Student: The target is a putative quinol monooxygenase from Cyanophyceae, possibly just one domain of it: MSQQSLFVFACITPKSEHFEDALSAVESIIERTRAEAGCQNFSLYQALDRSCFYLFEEWITQEALNTHYEKPYTKAIFEKYKTWLACPPEIRKMNAVKG

The starting antibody Fv, numbered sequentially along each chain, is: VH: QVQLPESGPRLVKPSETLSLTCSVSGESITRGIYYWTWIRQHPGKGLEWIGNIEYEGDAKYSPSLKTRLTISIDTSKNQFYLRLNSATAADTAVYYCARLPDAFMILFFEEFEDDVWGQGTTVTVSS VL: DIVMTQSPLSLPVTPGEPASISCRSSQSLLLWGEYNFLDWYLQKPGQSPQLLIYLASKRASGVPDRFSGSGSGTYFTLKISRVEAEDVGVYYCMQNLETPYTFGQGTKVEIK

Predicted structure:
């Protein structure tokens, strides 16, 4: 079987009064996340109108992504997101078409 | 095949420390989606959440027990522990350890894994 | 602390009949207008508890489809469409929105 990366696109929609808090929290974990075994890409973007922000991620396996979700620093963000987000995070798992 | 046997003294004298060990077998205690949990059940009563711990050592406690309660984890032994200081007869109960997933984290995992409970151990606090 | 109140506390049933248990929370368990942080557990006689329903309405692995959960906010219901003898035990609702997590008092289901 060929090895395929797991790609993740996430759209995070904070309440307007918490946009900076939510964005800064993810920004604070970029370096640690990129250092995780199995993380190939972890990139943060914001919408030009600042209505939401986006993550583009690449993980070598589903288990590597699960390990990332289990990190205390990731869980701490998800806990704050209970208060900060206007709706659930939109998370899309993908594979490369040109694969 | 995950098992969580509880162990420790079944009889504790008043004012002494109630100490229990939960030994995790069949998986690593470092699984972060789960909280390693203590729950007790007084005779003829319902279930009471006591507290939990995640693998990096952060614990949360029931407010009614917080001043007497310590939950700790030893990842090298694949165990977590309950210490309840200054025991009284009111602490007589069946004590369960459990692996319970965080309900919020379930929203991000595509696959749900079952809860796992120990068999329960009865601890009696009496003279 | 969020207080969980179950009704009834005792529920004698005849096999083959439906059963219904309610659970009320002192605060809303609803997050983002969508997710209710309410679980249902069953403790069969002489056994440890086991999860039946999570997020108010989702069945845990291996749970028969005669069990269903519903409700939102502060009022929740567990239904058994056709009670079987193996369904006896004490049923608990539990909120896991915020610590300390709290259980209802339990509903003892037993055969008449």

Tutor: Every structure and outcome here is a computed prediction, and no binding has been measured.

Student: What happens with VH phenylalanine 104 to leucine, in CDR-H3?

Tutor: Phe104 rests against the target's helical residues Phe78 and Lys82. Predicted binding is about unchanged, so the starting design remains the incumbent. Leucine reaches the same partners, suggesting that a ring is unnecessary, though VH Glu110 loses its salt bridge to the target's Lys93.

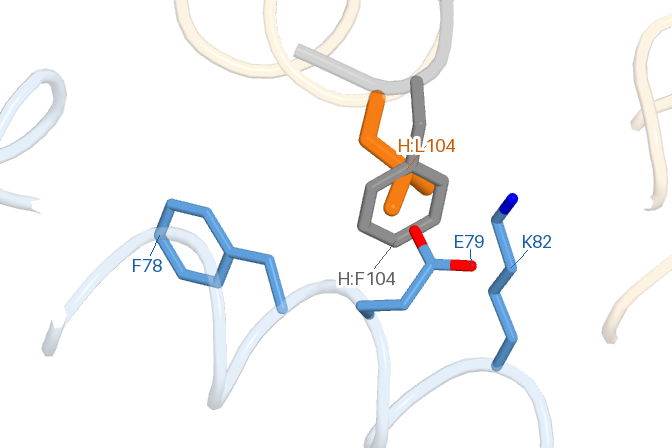
VH phenylalanine 104 to leucine near the target's Phe78, Glu79 and Lys82, with the old side chain gray, the new one orange and target residues blue. Here and below, any dashes link polar atoms that lie close in one sampled model; the text counts only contacts that most of the models share.

Student: And VH phenylalanine 109 to proline, in the same loop?

Tutor: Phe109 lies along the target's Asn66, Tyr69 and Glu70. The substitution is expected to hurt and is dropped. Proline makes no lasting contact, and VH Met105 leaves the target's Tyr69 and Phe78. Its constrained backbone probably reshapes the loop.

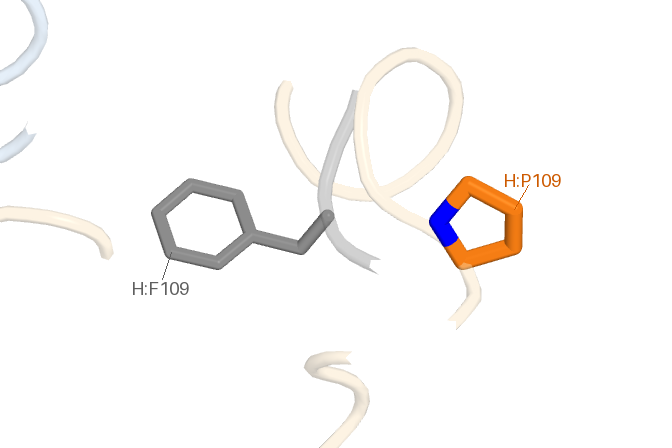
VH phenylalanine 109 to proline, with the old binder overlaid on the new pose and no target residue near enough to draw.

Student: What about VH phenylalanine 104 to tryptophan?

Tutor: This again replaces the ring touching the target's Phe78 and Lys82. The calculation shows no real preference, and the incumbent stays. Tryptophan keeps only Lys82, the pose shifts, and VH Phe109 picks up Phe78. The extra bulk seems to rearrange contacts without net benefit.

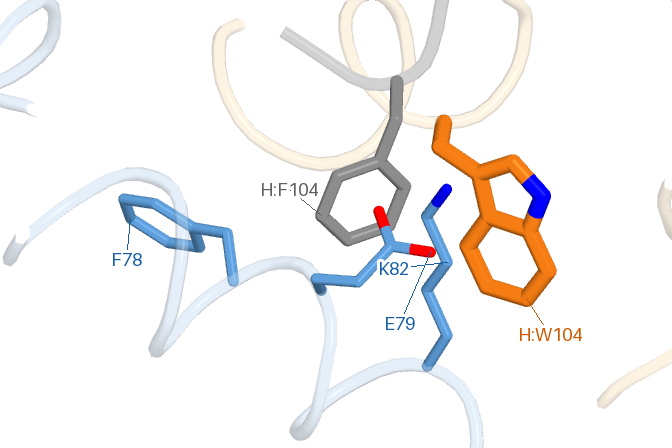
VH phenylalanine 104 to tryptophan beside the target's Phe78, Glu79 and Lys82.

Student: How does VH methionine 105 to leucine fare?

Tutor: Met105 sits against the target's Tyr69, Lys75 and Phe78. The variant is predicted to bind more tightly and becomes the incumbent. Leucine gives up Tyr69 but holds the other two. VL Trp32 moves its hydrogen bond from the backbone of the target's Leu85 to that of Tyr81 and gains contact with Lys82, while VL Glu34 meets the target's Pro88. A less flexible hydrophobic side chain may seat both chains better.

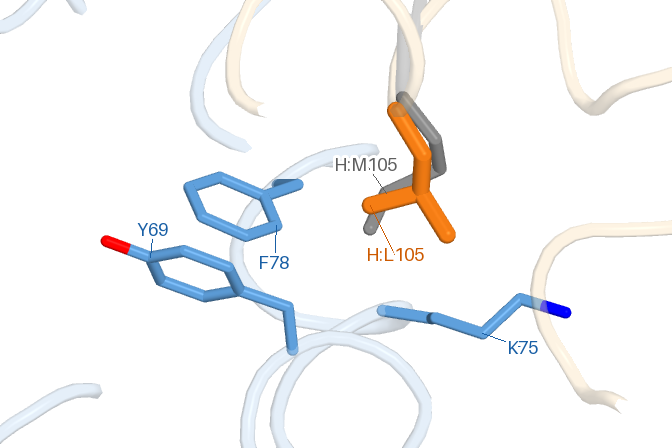
VH methionine 105 to leucine with the target's Tyr69, Lys75 and Phe78.

Student: What does VH phenylalanine 109 to valine do?

Tutor: It removes the ring lying on the target's Asn66, Tyr69 and Glu70. The calculation favors it, so it joins Leu105 in the incumbent. Valine retains all those partners, and neighboring VH Glu110 gains contact with the target's Gln62 and a backbone hydrogen bond with Asn66. A smaller side chain probably lets the loop settle closer, provided it avoids proline's backbone constraint.

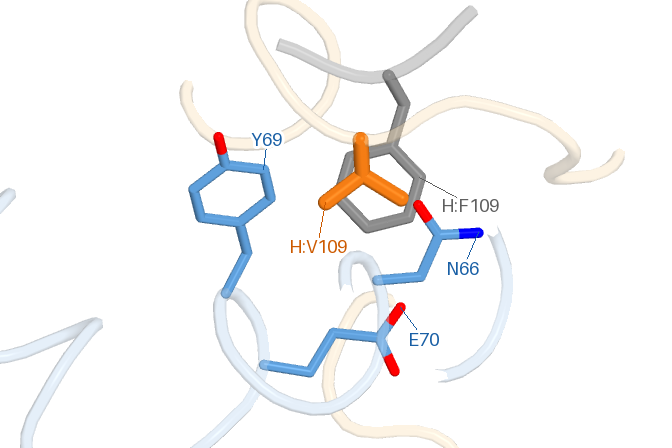
VH phenylalanine 109 to valine against the target's Asn66, Tyr69 and Glu70.

Student: In CDR-H2, what comes of VH glutamate 54 to tyrosine?

Tutor: Glu54 only grazes the target's Lys75. This variant is predicted to bind more weakly and is set aside. Tyrosine does contact the target's Pro72 and Lys75, and VH Asp102 forms a salt bridge with that lysine, but VH Glu110 loses Gln62 and Asn66. The local gain apparently costs a more valuable fit elsewhere.

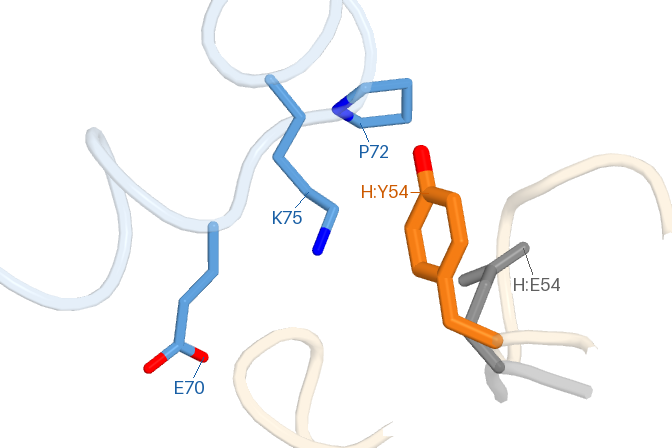
VH glutamate 54 to tyrosine near the target's Glu70, Pro72 and Lys75.

Student: And VH glutamate 110 to tyrosine?

Tutor: Besides its contacts with the target's Gln62 and Asn66, Glu110 has a salt bridge to Lys93, on a strand. The calculation strongly disfavors the substitution, so glutamate stays. Tyrosine finds no stable partner, and VH Tyr35 loses its hydrogen bond to the target's Lys75. A bulky neutral ring likely suits this polar site poorly, having no charge to pair with Lys93.

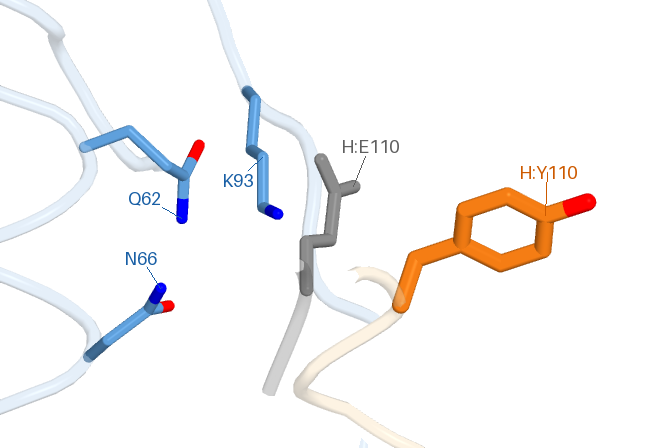
VH glutamate 110 to tyrosine with the target's Gln62, Asn66 and Lys93.

Student: How about VH glycine 32 to proline, in CDR-H1?

Tutor: Gly32 uses its backbone to hydrogen-bond with the target's Glu70 and Lys75. Weaker binding is predicted, and the incumbent stands. Proline lands on the target's Glu63, Asn66 and Thr67 instead, while VH Arg31 loses a salt bridge to Glu70 and VH Glu56 leaves Pro72. With its rigid ring and no amide hydrogen, proline probably cannot reproduce glycine's backbone arrangement.

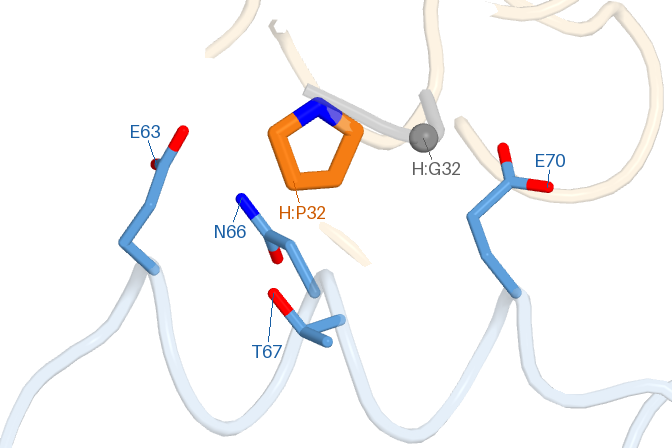
VH glycine 32 to proline, with the old binder overlaid on the new pose, beside the target's Glu63, Asn66, Thr67 and Glu70.

Student: What is the effect of VH phenylalanine 108 to arginine?

Tutor: Phe108 sits among the target's Tyr69, Phe78, Pro89 and Ile91, where helix, loop and strand meet. The substitution is expected to hurt badly and is not kept. Arginine reaches all but Phe78, yet the hydrogen bonds of VH Tyr35 and Glu110 disappear. Putting a charge into so hydrophobic a patch is probably costly.

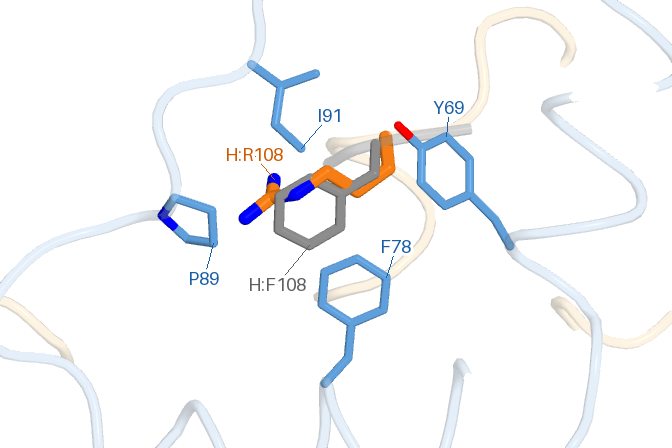
VH phenylalanine 108 to arginine among the target's Tyr69, Phe78, Pro89 and Ile91.

Student: And VH glycine 32 to alanine?

Tutor: This adds a methyl where the backbone bonds to the target's Glu70 and Lys75. It is disfavored by the calculation, so glycine remains. Alanine preserves those bonds and presses on Glu70, but VH Tyr35 loses its bond to Lys75 and VH Glu110 leaves Gln62. Taken with proline, this suggests that the close approach leaves little room for any side chain.

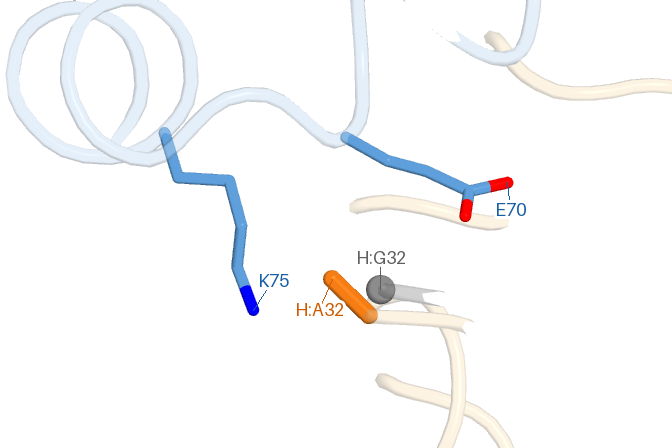
VH glycine 32 to alanine next to the target's Glu70 and Lys75.

Student: What does VH phenylalanine 104 to leucine do on the present incumbent?

Tutor: Phe104 still touches the target's Phe78 and Lys82. Here the substitution is expected to help, and it is carried forward. Leucine keeps both partners, and VL Leu97 in CDR-L3 gains a backbone hydrogen bond with Lys82, perhaps because the smaller side chain makes room. Since it was neutral earlier, its benefit seems to depend on VH Leu105, Val109 or both.

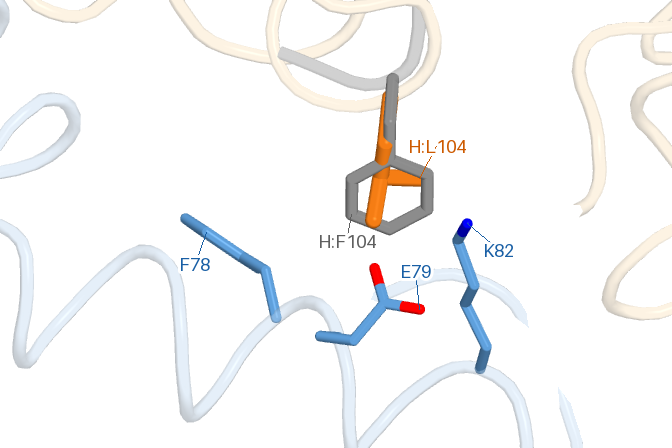
VH phenylalanine 104 to leucine alongside the target's Phe78, Glu79 and Lys82.

Student: In CDR-L1, what about VL tryptophan 32 to valine?

Tutor: Trp32 hydrogen-bonds to the backbone of the target's Tyr81 and spreads over Tyr81, Lys82 and the loop residues Leu85, Cys87, Pro88 and Pro89. The variant is predicted to bind far more weakly and is discarded. It has no reliable pose from which to read contacts. Valine presumably cannot cover that surface, and its side chain cannot donate a hydrogen bond.

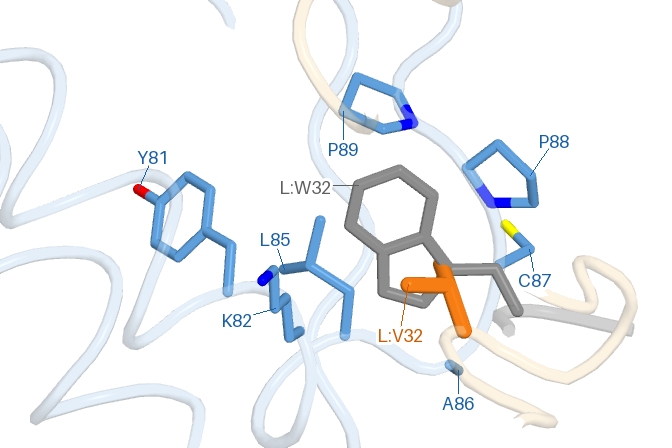
VL tryptophan 32 to valine by the target's Tyr81, Lys82 and the stretch from Leu85 to Pro89.

Student: How does VH phenylalanine 108 to lysine come out?

Tutor: It replaces the ring amid the target's Tyr69, Phe78, Pro89 and Ile91. The calculation disfavors it heavily, and phenylalanine stays. The antibody can no longer be placed with confidence. As with arginine, the likely cause is trading a hydrophobic ring for a charge.

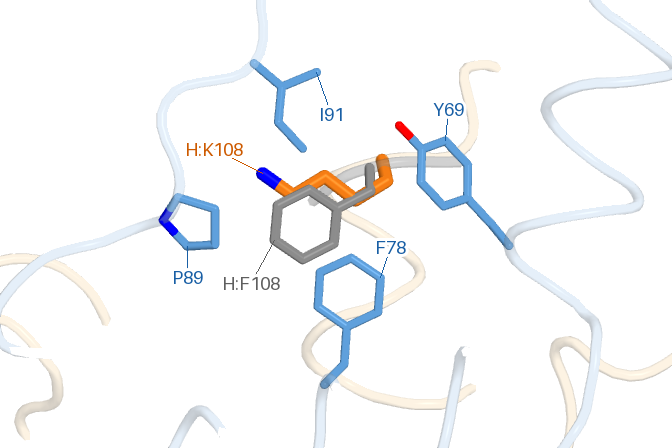
VH phenylalanine 108 to lysine with the target's Tyr69, Phe78, Pro89 and Ile91.

Student: And VL glutamate 34 to lysine?

Tutor: Glu34 leans on the target's Pro88. Reversing its charge leaves predicted binding much the same, so the incumbent is retained. Lysine touches Pro88 too, suggesting that this contact is indifferent to the sign of the charge.

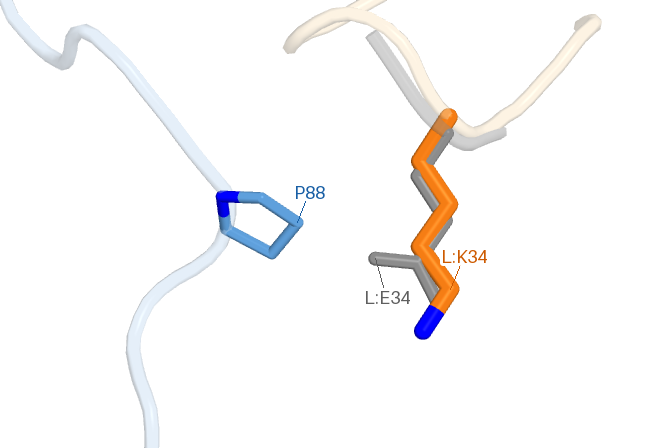
VL glutamate 34 to lysine beside the target's Pro88.

Student: What follows from VH aspartate 102 to asparagine?

Tutor: Asp102 has no consistent target contact. The substitution is expected neither to help nor to hurt, and is not adopted. Asparagine just brushes the target's Lys75, which gains salt bridges with VH Glu54 and Glu56 but loses its bond to VH Tyr35. VH Val109 also leaves the target's Glu70. These gains and losses may cancel.

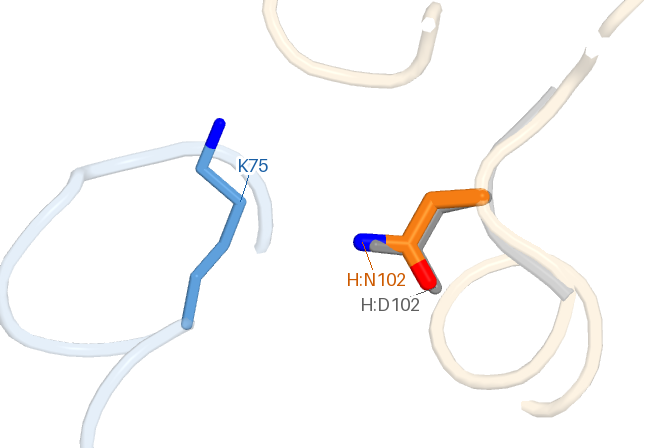
VH aspartate 102 to asparagine near the target's Lys75.

Student: And VL glycine 33 to asparagine?

Tutor: Gly33 makes no regular contact with the target. Predicted binding hardly moves, and the incumbent holds. Asparagine finds no partner either, which probably explains the lack of effect.

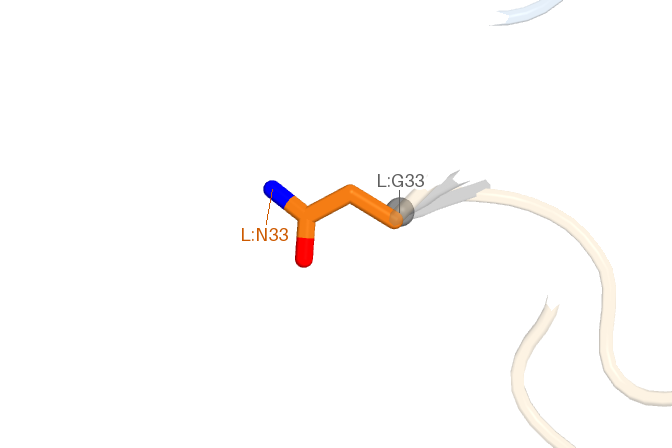
VL glycine 33 to asparagine, with no target residue close enough to draw.

Student: Which design is best overall?

Tutor: The one combining VH Leu104, Leu105 and Val109, all in CDR-H3. It is predicted to bind far more tightly than the starting design, with a confidently modelled interface. Its sequence is: VH: QVQLPESGPRLVKPSETLSLTCSVSGESITRGIYYWTWIRQHPGKGLEWIGNIEYEGDAKYSPSLKTRLTISIDTSKNQFYLRLNSATAADTAVYYCARLPDALLILFVEEFEDDVWGQGTTVTVSS VL: DIVMTQSPLSLPVTPGEPASISCRSSQSLLLWGEYNFLDWYLQKPGQSPQLLIYLASKRASGVPDRFSGSGSGTYFTLKISRVEAEDVGVYYCMQNLETPYTFGQGTKVEIK

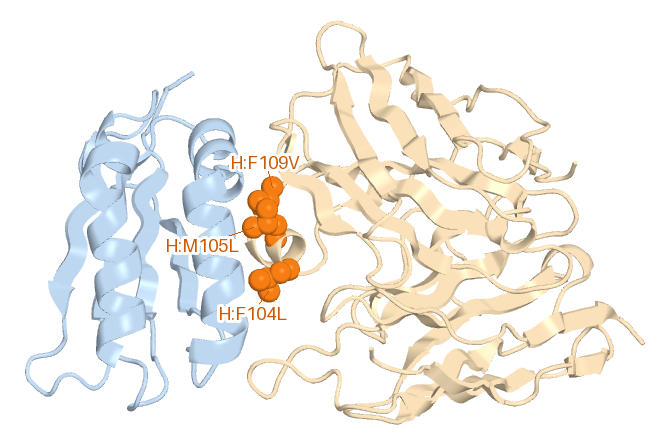
The whole final complex, with the target pale blue, the binder pale orange and side chains that differ from the start as orange spheres.

Student: So what does this target want from a binder?

Tutor: The predictions favor a hydrophobic ring at VH 108 for the target's Tyr69, Phe78, Pro89 and Ile91, tryptophan at VL 32 for Tyr81 and the nearby loop, and glutamate at VH 110 facing Lys93. Along the target's helical surface, they favor compact aliphatic side chains at VH 104, 105 and 109, and glycine at VH 32, whose backbone meets Glu70 and Lys75.

They disfavor positive charge at VH 108, shrinking VL Trp32 to valine, tyrosine at VH 54 or 110, proline at VH 32 or 109, and even a methyl at VH 32. VL 33, VL 34 and VH 102 tolerate the substitutions tried, with no predicted gain.